# Building a Minibinder Against a Pseudomonas GST-Like Domain

## The target and its site

The target is a glutathione S-transferase N-terminal domain-containing protein from *Pseudomonas*. Glutathione S-transferases are best known for attaching glutathione to other molecules, often as a step in detoxification.

Target sequence: MSAPSMTLFHNPASPFVRKVRVLLIETGQQDRVALQSCMPTPVNPDAQVVQGNPVGKIPALRLADGSVLHDSRVILDYFDHQHVGTPLIPRDGSARWRRLTLASMADGIMDAAVLVRYETALPPADNHWDSWLQEQRNKIRRTLAELEQDTIAELASHFDIA

The binder is a minibinder, a small helical protein of 85 residues.

Starting binder sequence: MEDFFSLLAIISQLLMFAGNKSVAEKIFKEFSEEEYSEDEKKFLSIFNYFFSALKNGNTEELREAFRMLTEFVDEIEEEEEEEFS

Predicted complex (target, then binder):
């Protein structure tokens, strides 16, 4: 009962751990999860992570039965299903699909930003692909514009009701 | 620059848990207690404005916060173009 039954593989510099920790504390689950730090890169994977998730990405959650869940959205949804309180993510209906789609758009911005960082940092400086970089930045801009247009009323009304 | 990408992840978190004030406040507290470089403080001030707009439920302030984020992305692109010229 006192020992963690699950292991979360994570990059300690990532804000993902903070999201998970806040959710676990809010729902009373923090004692079930041990944190394990790892630092994979596109060219240097982590062997334990790859064994459980062949894509090699973190975060990854190893359950008590040895099965592994990935990525961050799956992990958060899983923990949101493991408590008896009011769900933090809607369980069904159009509200659920809308919330998950908004999160996917925001994660898409992060993916594009990470790709820009890797393209500017890892290849030799004279081997950058400028049009590809420009398109990643364009993706960030247009997705921010869409989030602004689509989410303003929802965000304003949800925080008023607490 | 690396902390800039971490700060973008804050927006993803807030959007995923939109409408849960208690979770949003805890996320903001966790991030505001870290040390940041001067460049990161510019982004953090945009994030603080965004969070204040959320707490106020003010549509016009939220629009301004998104405009500030887009402008910040444009500023980074201009700096990179100058480095290549």
């Amino acid at each position: 009962m006192s020992a963690p039954s699950m292991t979360l593989f994570h990059n300690p510099a990532s804000p993902f751990v903070r999201k998970v920790r806040v959710l676990l504390i809010e729902t009373g689950q923090q004692d079930r999860v041990a944190l394990q730090s790892c630092m994979p890169t596109p060219v240097n994977p982590d062997a334990q992570v790859v064994q459980g998730n062949p894509v090699g990405k973190i975060p990854a959650l190893r359950l008590a039965d040895g099965s592994v869940l990935h990525d961050s959205r799956v992990i958060l949804d899983y923990f949101d299903h493991q408590h008896v309180g009011t769900p933090l993510i809607p369980r069904d209906g159009s509200a659920r699909w809308r919330r998950l789609t908004l999160a996917s758009m925001a994660d898409g911005i992060m993916d594009a930003a990470v790709l820009v960082r890797y393209e500017t940092a890892l290849p030799p400086a004279d081997n950058h692909w400028d049009s590809w970089l420009q398109e990643q930045r364009n993706k960030i801009r247009r997705t921010l514009a869409e989030l602004e247009q689509d989410t303003i009323a929802e965000l304003a009304s949800h925080f008023d009701i607490a | 620059m690396e902390d800039f990408f971490s700060l973008l992840a804050i927006i993803s978190q807030l959007l995923m848990f939109a409408g849960n004030k208690s979770v949003a406040e805890k996320i903001f507290k966790e991030f505001s207690e870290e040390e940041y470089s001067e460049d990161e403080k510019k982004f953090l001030s945009i994030f603080n404005y965004f969070f204040s707009a959320l707490k106020n439920g003010n549509t016009e302030e939220l629009r301004e916060a998104f405009r500030m984020l887009t402008e910040f992305v444009d500023e980074i692109e201009e700096e990179e173009e100058e480095e290549f010229s």

The site on the target is mostly helical. Greasy residues such as the target's V22, I140, L144 and I152 lie among charged ones, including R18, E26, R117, R137, R141 and E148. Loop residues L88, I89, F159 and D160 sit at its edges. The binder meets this surface mainly with helices 1, 2 and 4, while helix 3 adds little direct contact. All structures here are modeled, and every effect on binding is a computed estimate that no experiment has tested. Each design is built from the current lead and compared with it.

## Helix 1 against L88 and I89

The first design combines F17R, E30S and F84N. In the starting binder, F17 on helix 1 packs against the target's L23, L88 and I89. E30 on helix 2 forms a salt bridge with R21, and F84, near the end of helix 4, only grazes H128. The triple change is predicted to be neutral for binding, so the starting binder remains the current lead. R17 now packs on E26 and L88 and forms a salt bridge with E26, while S30 has no steady contact. The new charge pair may offset the lost greasy packing and the lost E30 bridge.

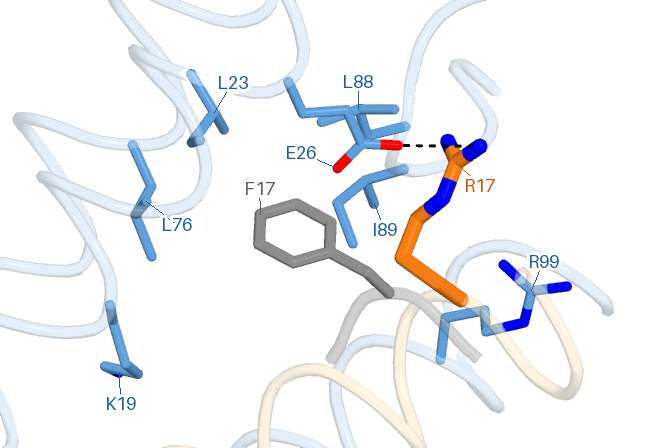
Close-up of F17R, with the old side chain in gray, the new one in orange and target residues, including E26, L88 and I89, in blue. Throughout, dashed lines are the polar contacts of just the one model drawn; only those that persist from model to model count as bonds in the text.

The next design returns to F17 with F17G, alongside R63L and E80D on helix 4. In the lead, R63 packs on I152 and E80 forms a salt bridge with R137. Against the target, this variant is predicted to perform worse than the current lead, which stays in place. The model gives no reliable placement for the variant, so its new contacts cannot be read. Glycine has no side chain to replace the phenylalanine ring, a likely contributor, but the three mutations are not separated.

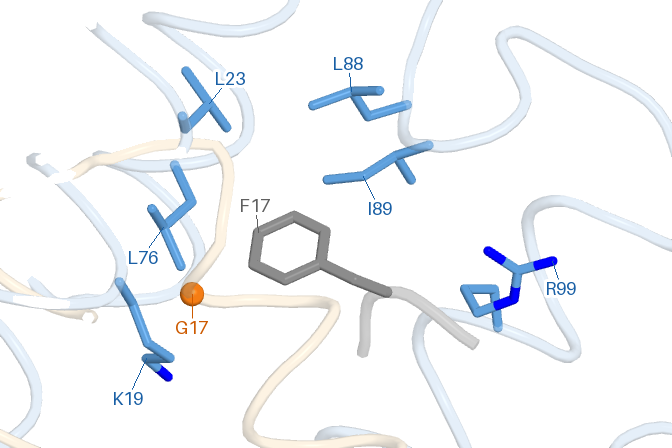
Close-up of F17G, laid onto the earlier design's pose, near the target's L23, L88 and I89.

## E77 beside R137 and R141

E77 on helix 4 packs on the target's R137 and forms a salt bridge with R141. The mutation E77A, made alone, trims it to a methyl group. If E77A is introduced into the binder, binding to the target is expected to stay about the same, and the lead does not change. The variant's pose is uncertain, so there are no new contacts to describe. The result suggests that this one salt bridge is not essential, perhaps because D74 also pairs with R141.

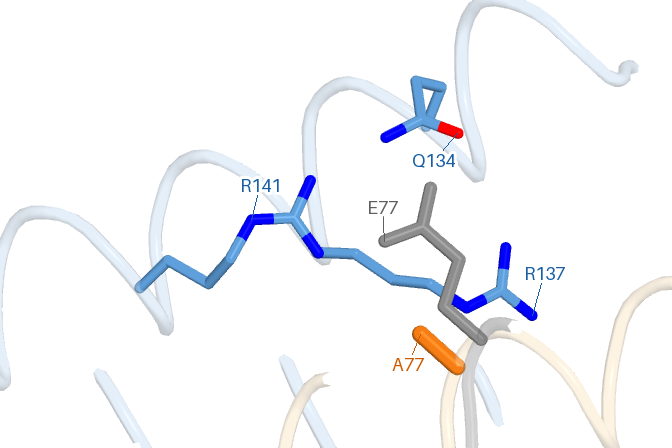
Close-up of E77A, laid onto the earlier design's pose, near the target's Q134, R137 and R141.

E77W, also made alone, tries a large aromatic side chain in the same place. Following E77W, the binder is predicted to bind the target as strongly as before, and the lead again stays. W77 packs on V116, R137 and I140, and nearby E81 gains a salt bridge with R137, while V73 loses its packing on I140. New greasy contact probably makes up for the lost charge pair.

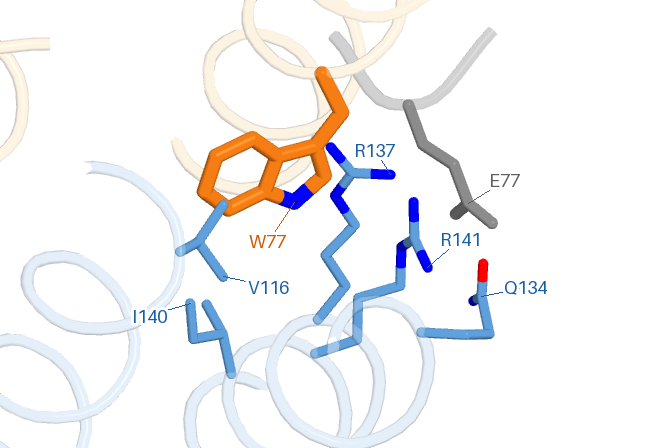
Close-up of E77W near the target's V116, R137, I140 and R141.

## Helix 1 from F5 to M16

S12G, Q13N and M16T all fall on helix 1. In the lead, S12 hydrogen-bonds to D107, Q13 packs on K19, and M16 packs on L76, I89 and A103. The combined change is predicted to help binding, and all three mutations carry forward. G12 and T16 make only light contacts, and N13 still packs on K19. Elsewhere, E2 gains a salt bridge with R117, L15 reaches A106 and K26 reaches I25. Smaller side chains may let the helix sit better, but the contacts do not show which mutation matters.

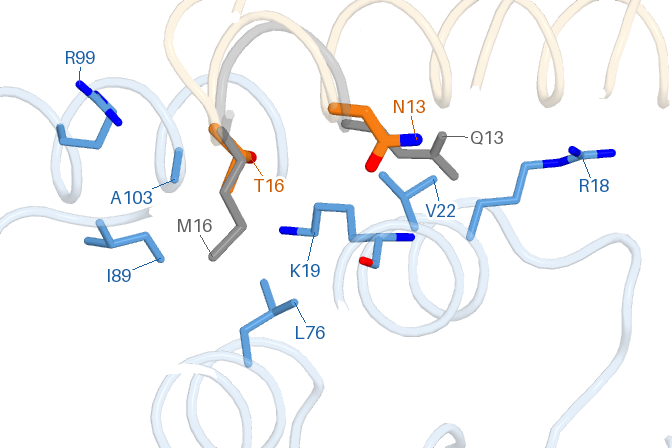
Close-up of M16T and Q13N near the target's K19, L76, I89 and A103.

F5Y is a single mutation near the start of helix 1, where F5 packs on A113, V114 and R117. It keeps the aromatic ring and adds a hydroxyl group. Against the target, the F5Y variant is predicted to perform better than the current lead, and Y5 is carried forward. The ring now packs on A113 and V116. These contacts alone do not explain the gain, though a hydroxyl suits a partly polar neighborhood.

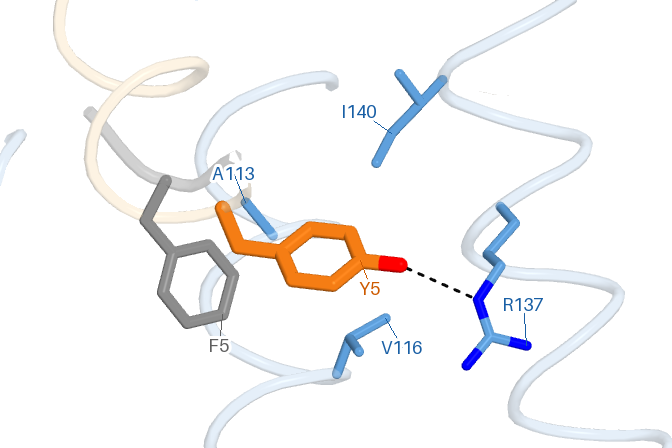
Close-up of F5Y, with the old binder laid onto the new pose, near the target's A113, V116, R137 and I140.

## The first loop, helix 2 and helix 4

G19E and N20K change the loop after helix 1, and V23A changes the start of helix 2. G19 lightly touches H158 and F159, N20 lightly touches E26 and L88, and V23 packs on V22 and E26. If these three mutations are introduced into the binder, binding to the target is expected to weaken greatly, so they are dropped. No reliable pose emerges, leaving the cause open. One possibility is that two bulkier, charged side chains disturb the tight loop.

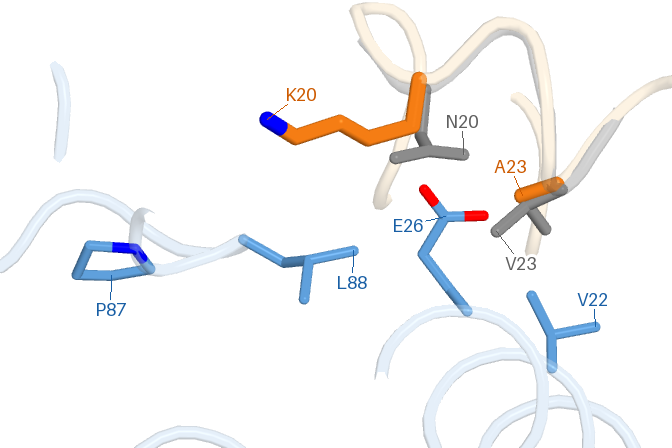
Close-up of N20K and V23A near the target's V22, E26, P87 and L88.

K55F lies on helix 3 and L62I on helix 4. K55 packs on F159, and L62 packs on I152, L155 and A156. Following the two mutations, the binder is predicted to bind the target about as strongly as before, and the lead is unchanged. F55 still packs on F159, and I62 keeps I152 and A156 but loses L155. Leucine and isoleucine are similar in size and greasiness, which fits a small net effect.

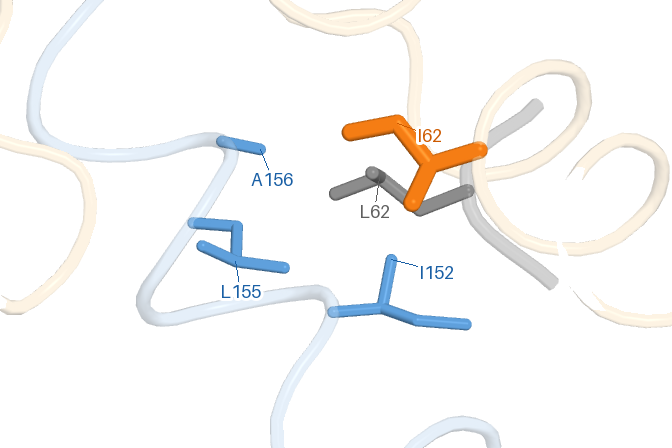
Close-up of L62I near the target's I152, L155 and A156.

S22R and K26I sit on helix 2, facing the target's E26. S22 hydrogen-bonds to E26, while K26 forms a salt bridge with it and packs on I25. The paired change is predicted to help binding, and both mutations join the lead. R22 now packs on E26 and takes over the salt bridge, while I26 packs on V22, I25 and E26. The pair appears to keep a positive charge beside E26 while adding greasy contact.

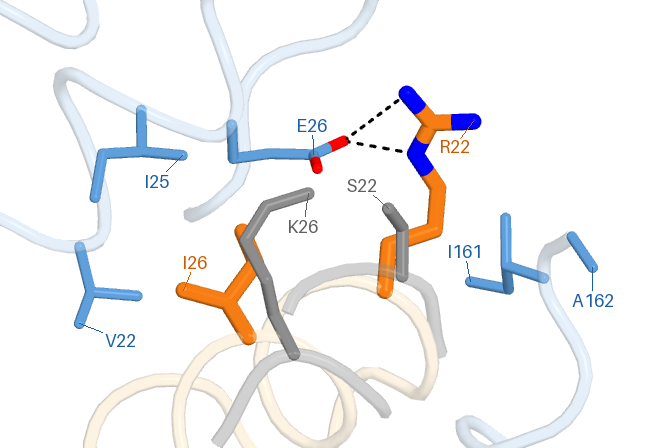
Close-up of K26I and S22R near the target's V22, I25 and E26.

The next design joins A9E on helix 1, V23P at the start of helix 2 and T70I on helix 4. A9 packs on P15, V23 on V22, E26 and L88, and T70 on R141. Against the target, the variant is predicted to perform better than the current lead, and all three mutations carry forward. E9 keeps P15 and gains a salt bridge with R117, I70 packs on L144 and A145, and P23 makes only light contact. The likeliest benefit is the added charge pair and greasy packing, though no single mutation is isolated.

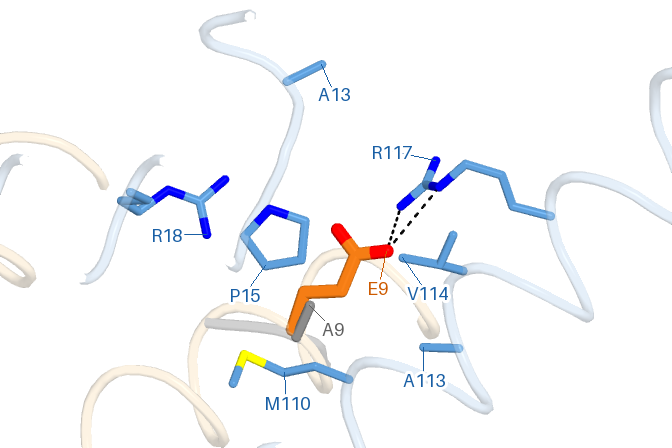
Close-up of A9E near the target's P15, V114 and R117.

## Helices 1, 2 and 4 across the site

L8K, E25Q and E77D come together. L8 on helix 1 packs on I109 and I140, and E25 on helix 2 grazes F159. E77 now contacts Q134, including by a hydrogen bond, and pairs with R141. If the three are introduced into the binder, binding to the target is expected to weaken greatly, and the lead stands. K8 packs on A113 and I140, D77 only grazes R141, and Y5 loses a hydrogen bond to R137. Placing a charged lysine beside greasy I140 is a plausible cost.

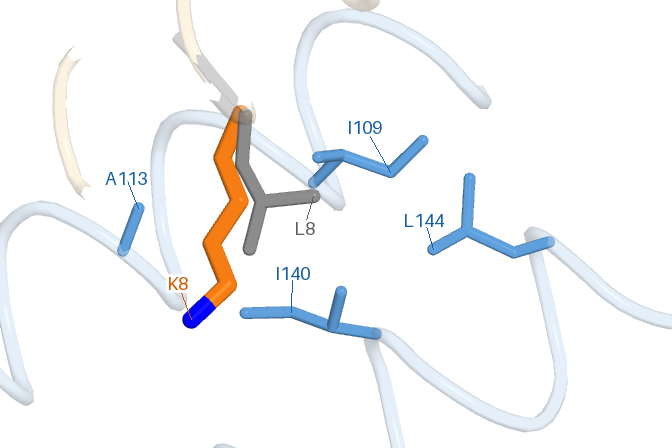
Close-up of L8K near the target's I109, A113, I140 and L144.

I10H on helix 1, G57M in the loop before helix 4 and R67I on helix 4 follow. I10 grazes R18, G57 grazes A156, and R67 forms a salt bridge with E148. Following these mutations, the binder is predicted to bind the target more weakly, so none is kept. H10 packs on R18, M57 lightly touches A156, F159 and D160, and I67 packs on E148 without the salt bridge. Isoleucine cannot replace arginine's charge, which may account for part of the loss.

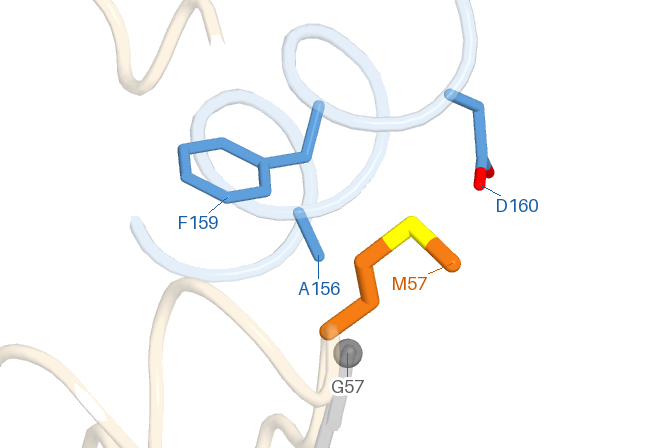
Close-up of G57M near the target's A156, F159 and D160.

R22L and E30H change helix 2, and V73A changes helix 4. R22 pairs with E26, E30 pairs with R21, and V73 packs on R137. The combined change is predicted to hurt binding badly, and the lead stays as it is. No dependable pose is available. R22L removes a positive charge beside an acidic target residue, a reasonable suspect, but the other two mutations may share the blame.

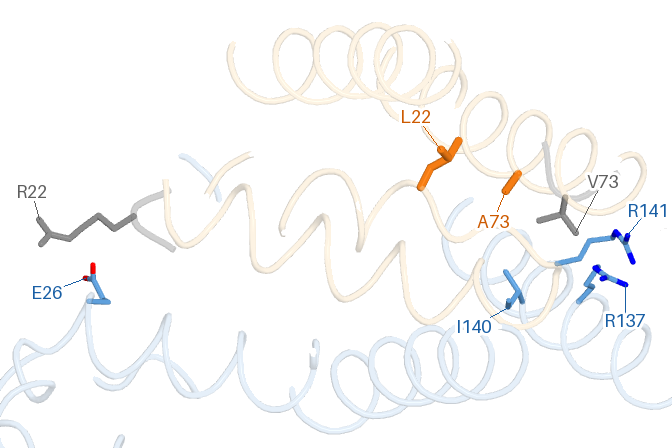
Close-up of R22L and V73A, laid onto the earlier design's pose, near the target's E26, R137, I140 and R141.

## Helices 4, 3 and 1

E2K lies before helix 1, while T59S and F66L lie on helix 4. E2 has no steady contact, T59 packs on I152, and F66 packs on L144, L147, E148, I152 and L155. Against the target, the variant is predicted to perform better than the current lead, and all three mutations carry forward. K2 still touches nothing steadily, S59 makes light contact, and L66 keeps only L147 and E148. Elsewhere, N20 gains a hydrogen bond to R99 and R63 packs on I152. The direct contacts shrink, so they do not explain the gain.

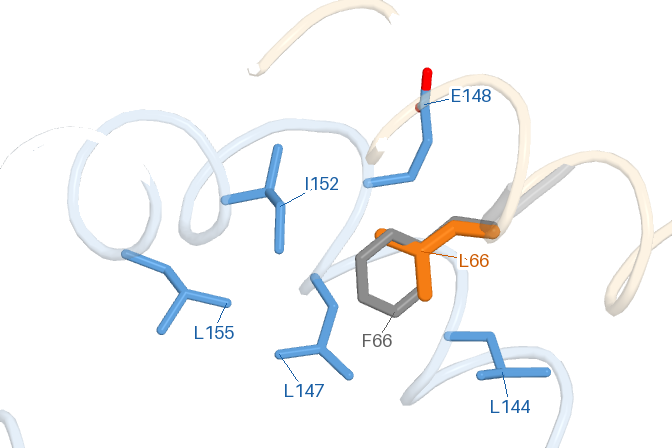
Close-up of F66L near the target's L144, L147, E148, I152 and L155.

L54P is a single mutation on helix 3, where L54 grazes L155 and F159. If L54P is introduced into the binder, binding to the target is expected to weaken greatly, so L54 stays. P54 has no steady contact, and losses appear elsewhere: N20 to R99, K21 to D160 and F31 to R18. Because proline disrupts helices, the damage probably comes through the binder's own fold.

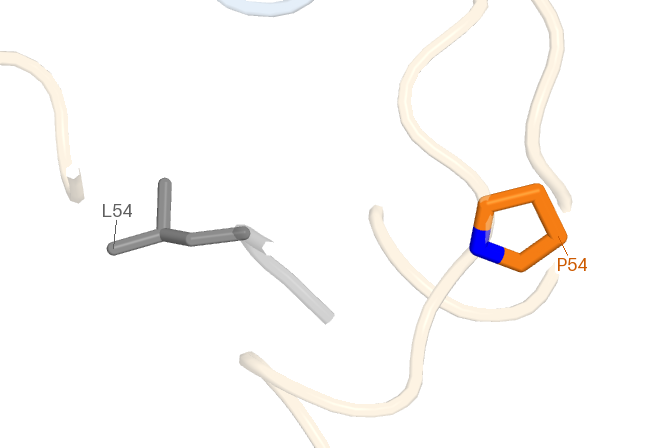
Close-up of L54P, with the old binder laid onto the new pose and no target residue close enough to be drawn.

L8F, N13D and F17W all alter helix 1. L8 packs on I109 and I140. N13 hydrogen-bonds to R18 and to the backbone of P15, and F17 packs on K19, V22, L23 and L88. Following these mutations, the binder is predicted to bind the target far more weakly, and the lead is kept. F8 packs on I140 and L144, D13 forms a salt bridge with R18 but loses the bond to P15, and W17 adds L76 and a hydrogen bond to K19's backbone. Those gains do not explain the result; the larger rings may simply fit poorly.

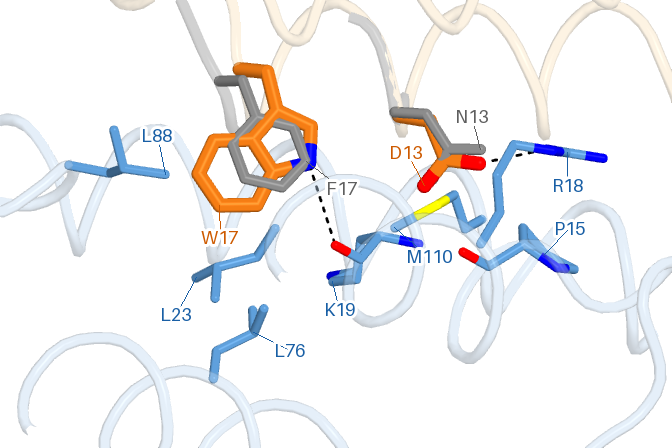
Close-up of F17W and N13D near the target's P15, R18, K19, L23 and L88.

## The assembled interface

The best design is the one that added E2K, T59S and F66L to the earlier gains. It is predicted to bind far better than the starting binder, and its modeled interface is confident.

Final binder sequence: MKDFYSLLEIIGNLLTFAGNKRPAEIIFKEFSEEEYSEDEKKFLSIFNYFFSALKNGNSEELREALRMLIEFVDEIEEEEEEEFS

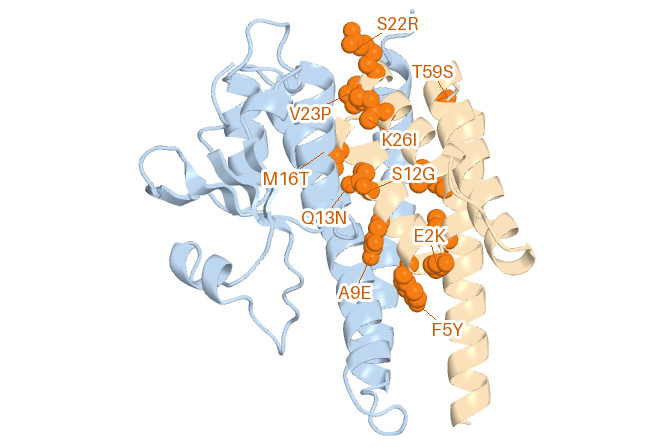
The whole final complex, with the target in pale blue, the binder in pale orange and the side chains that differ from the start as orange spheres.

## What this target wants from a binder

On helix 1, the predictions favor tyrosine at position 5, near A113, V116, I140 and R137; this is the clearest gain, since F5Y was made alone. They favor leucine at position 8, as both lysine and phenylalanine appear in much weaker designs, though never alone. An acid at position 9 can pair with R117, and asparagine at 13 suits P15 and R18. Phenylalanine at 17 remains the safest choice: arginine came out neutral, while glycine and tryptophan came in weaker combinations.

On helix 2, the pattern is a positive charge at 22 facing E26, a greasy residue at 26 against V22 and I25, and an acid at 30 near R18 and R21. Helix 4 favors greasy side chains at 62, 66 and 70 along L144, L147 and I152, with arginines at 63 and 67 beside E148 and acids at 74 and 80 beside R141 and R137. Position 77 is more forgiving, since alanine and tryptophan each leave predicted binding unchanged.

The predictions advise against proline at 54, the one large loss traced to a single mutation, although proline at 23 is tolerated within a better design. With less certainty, they also caution against charge at 8, loss of the positive charge at 22 or 67, and bulky charged residues in the loop at 19 and 20. More contact is not a reliable guide by itself: F66L came with a gain while touching less, and F17W with a loss while touching more.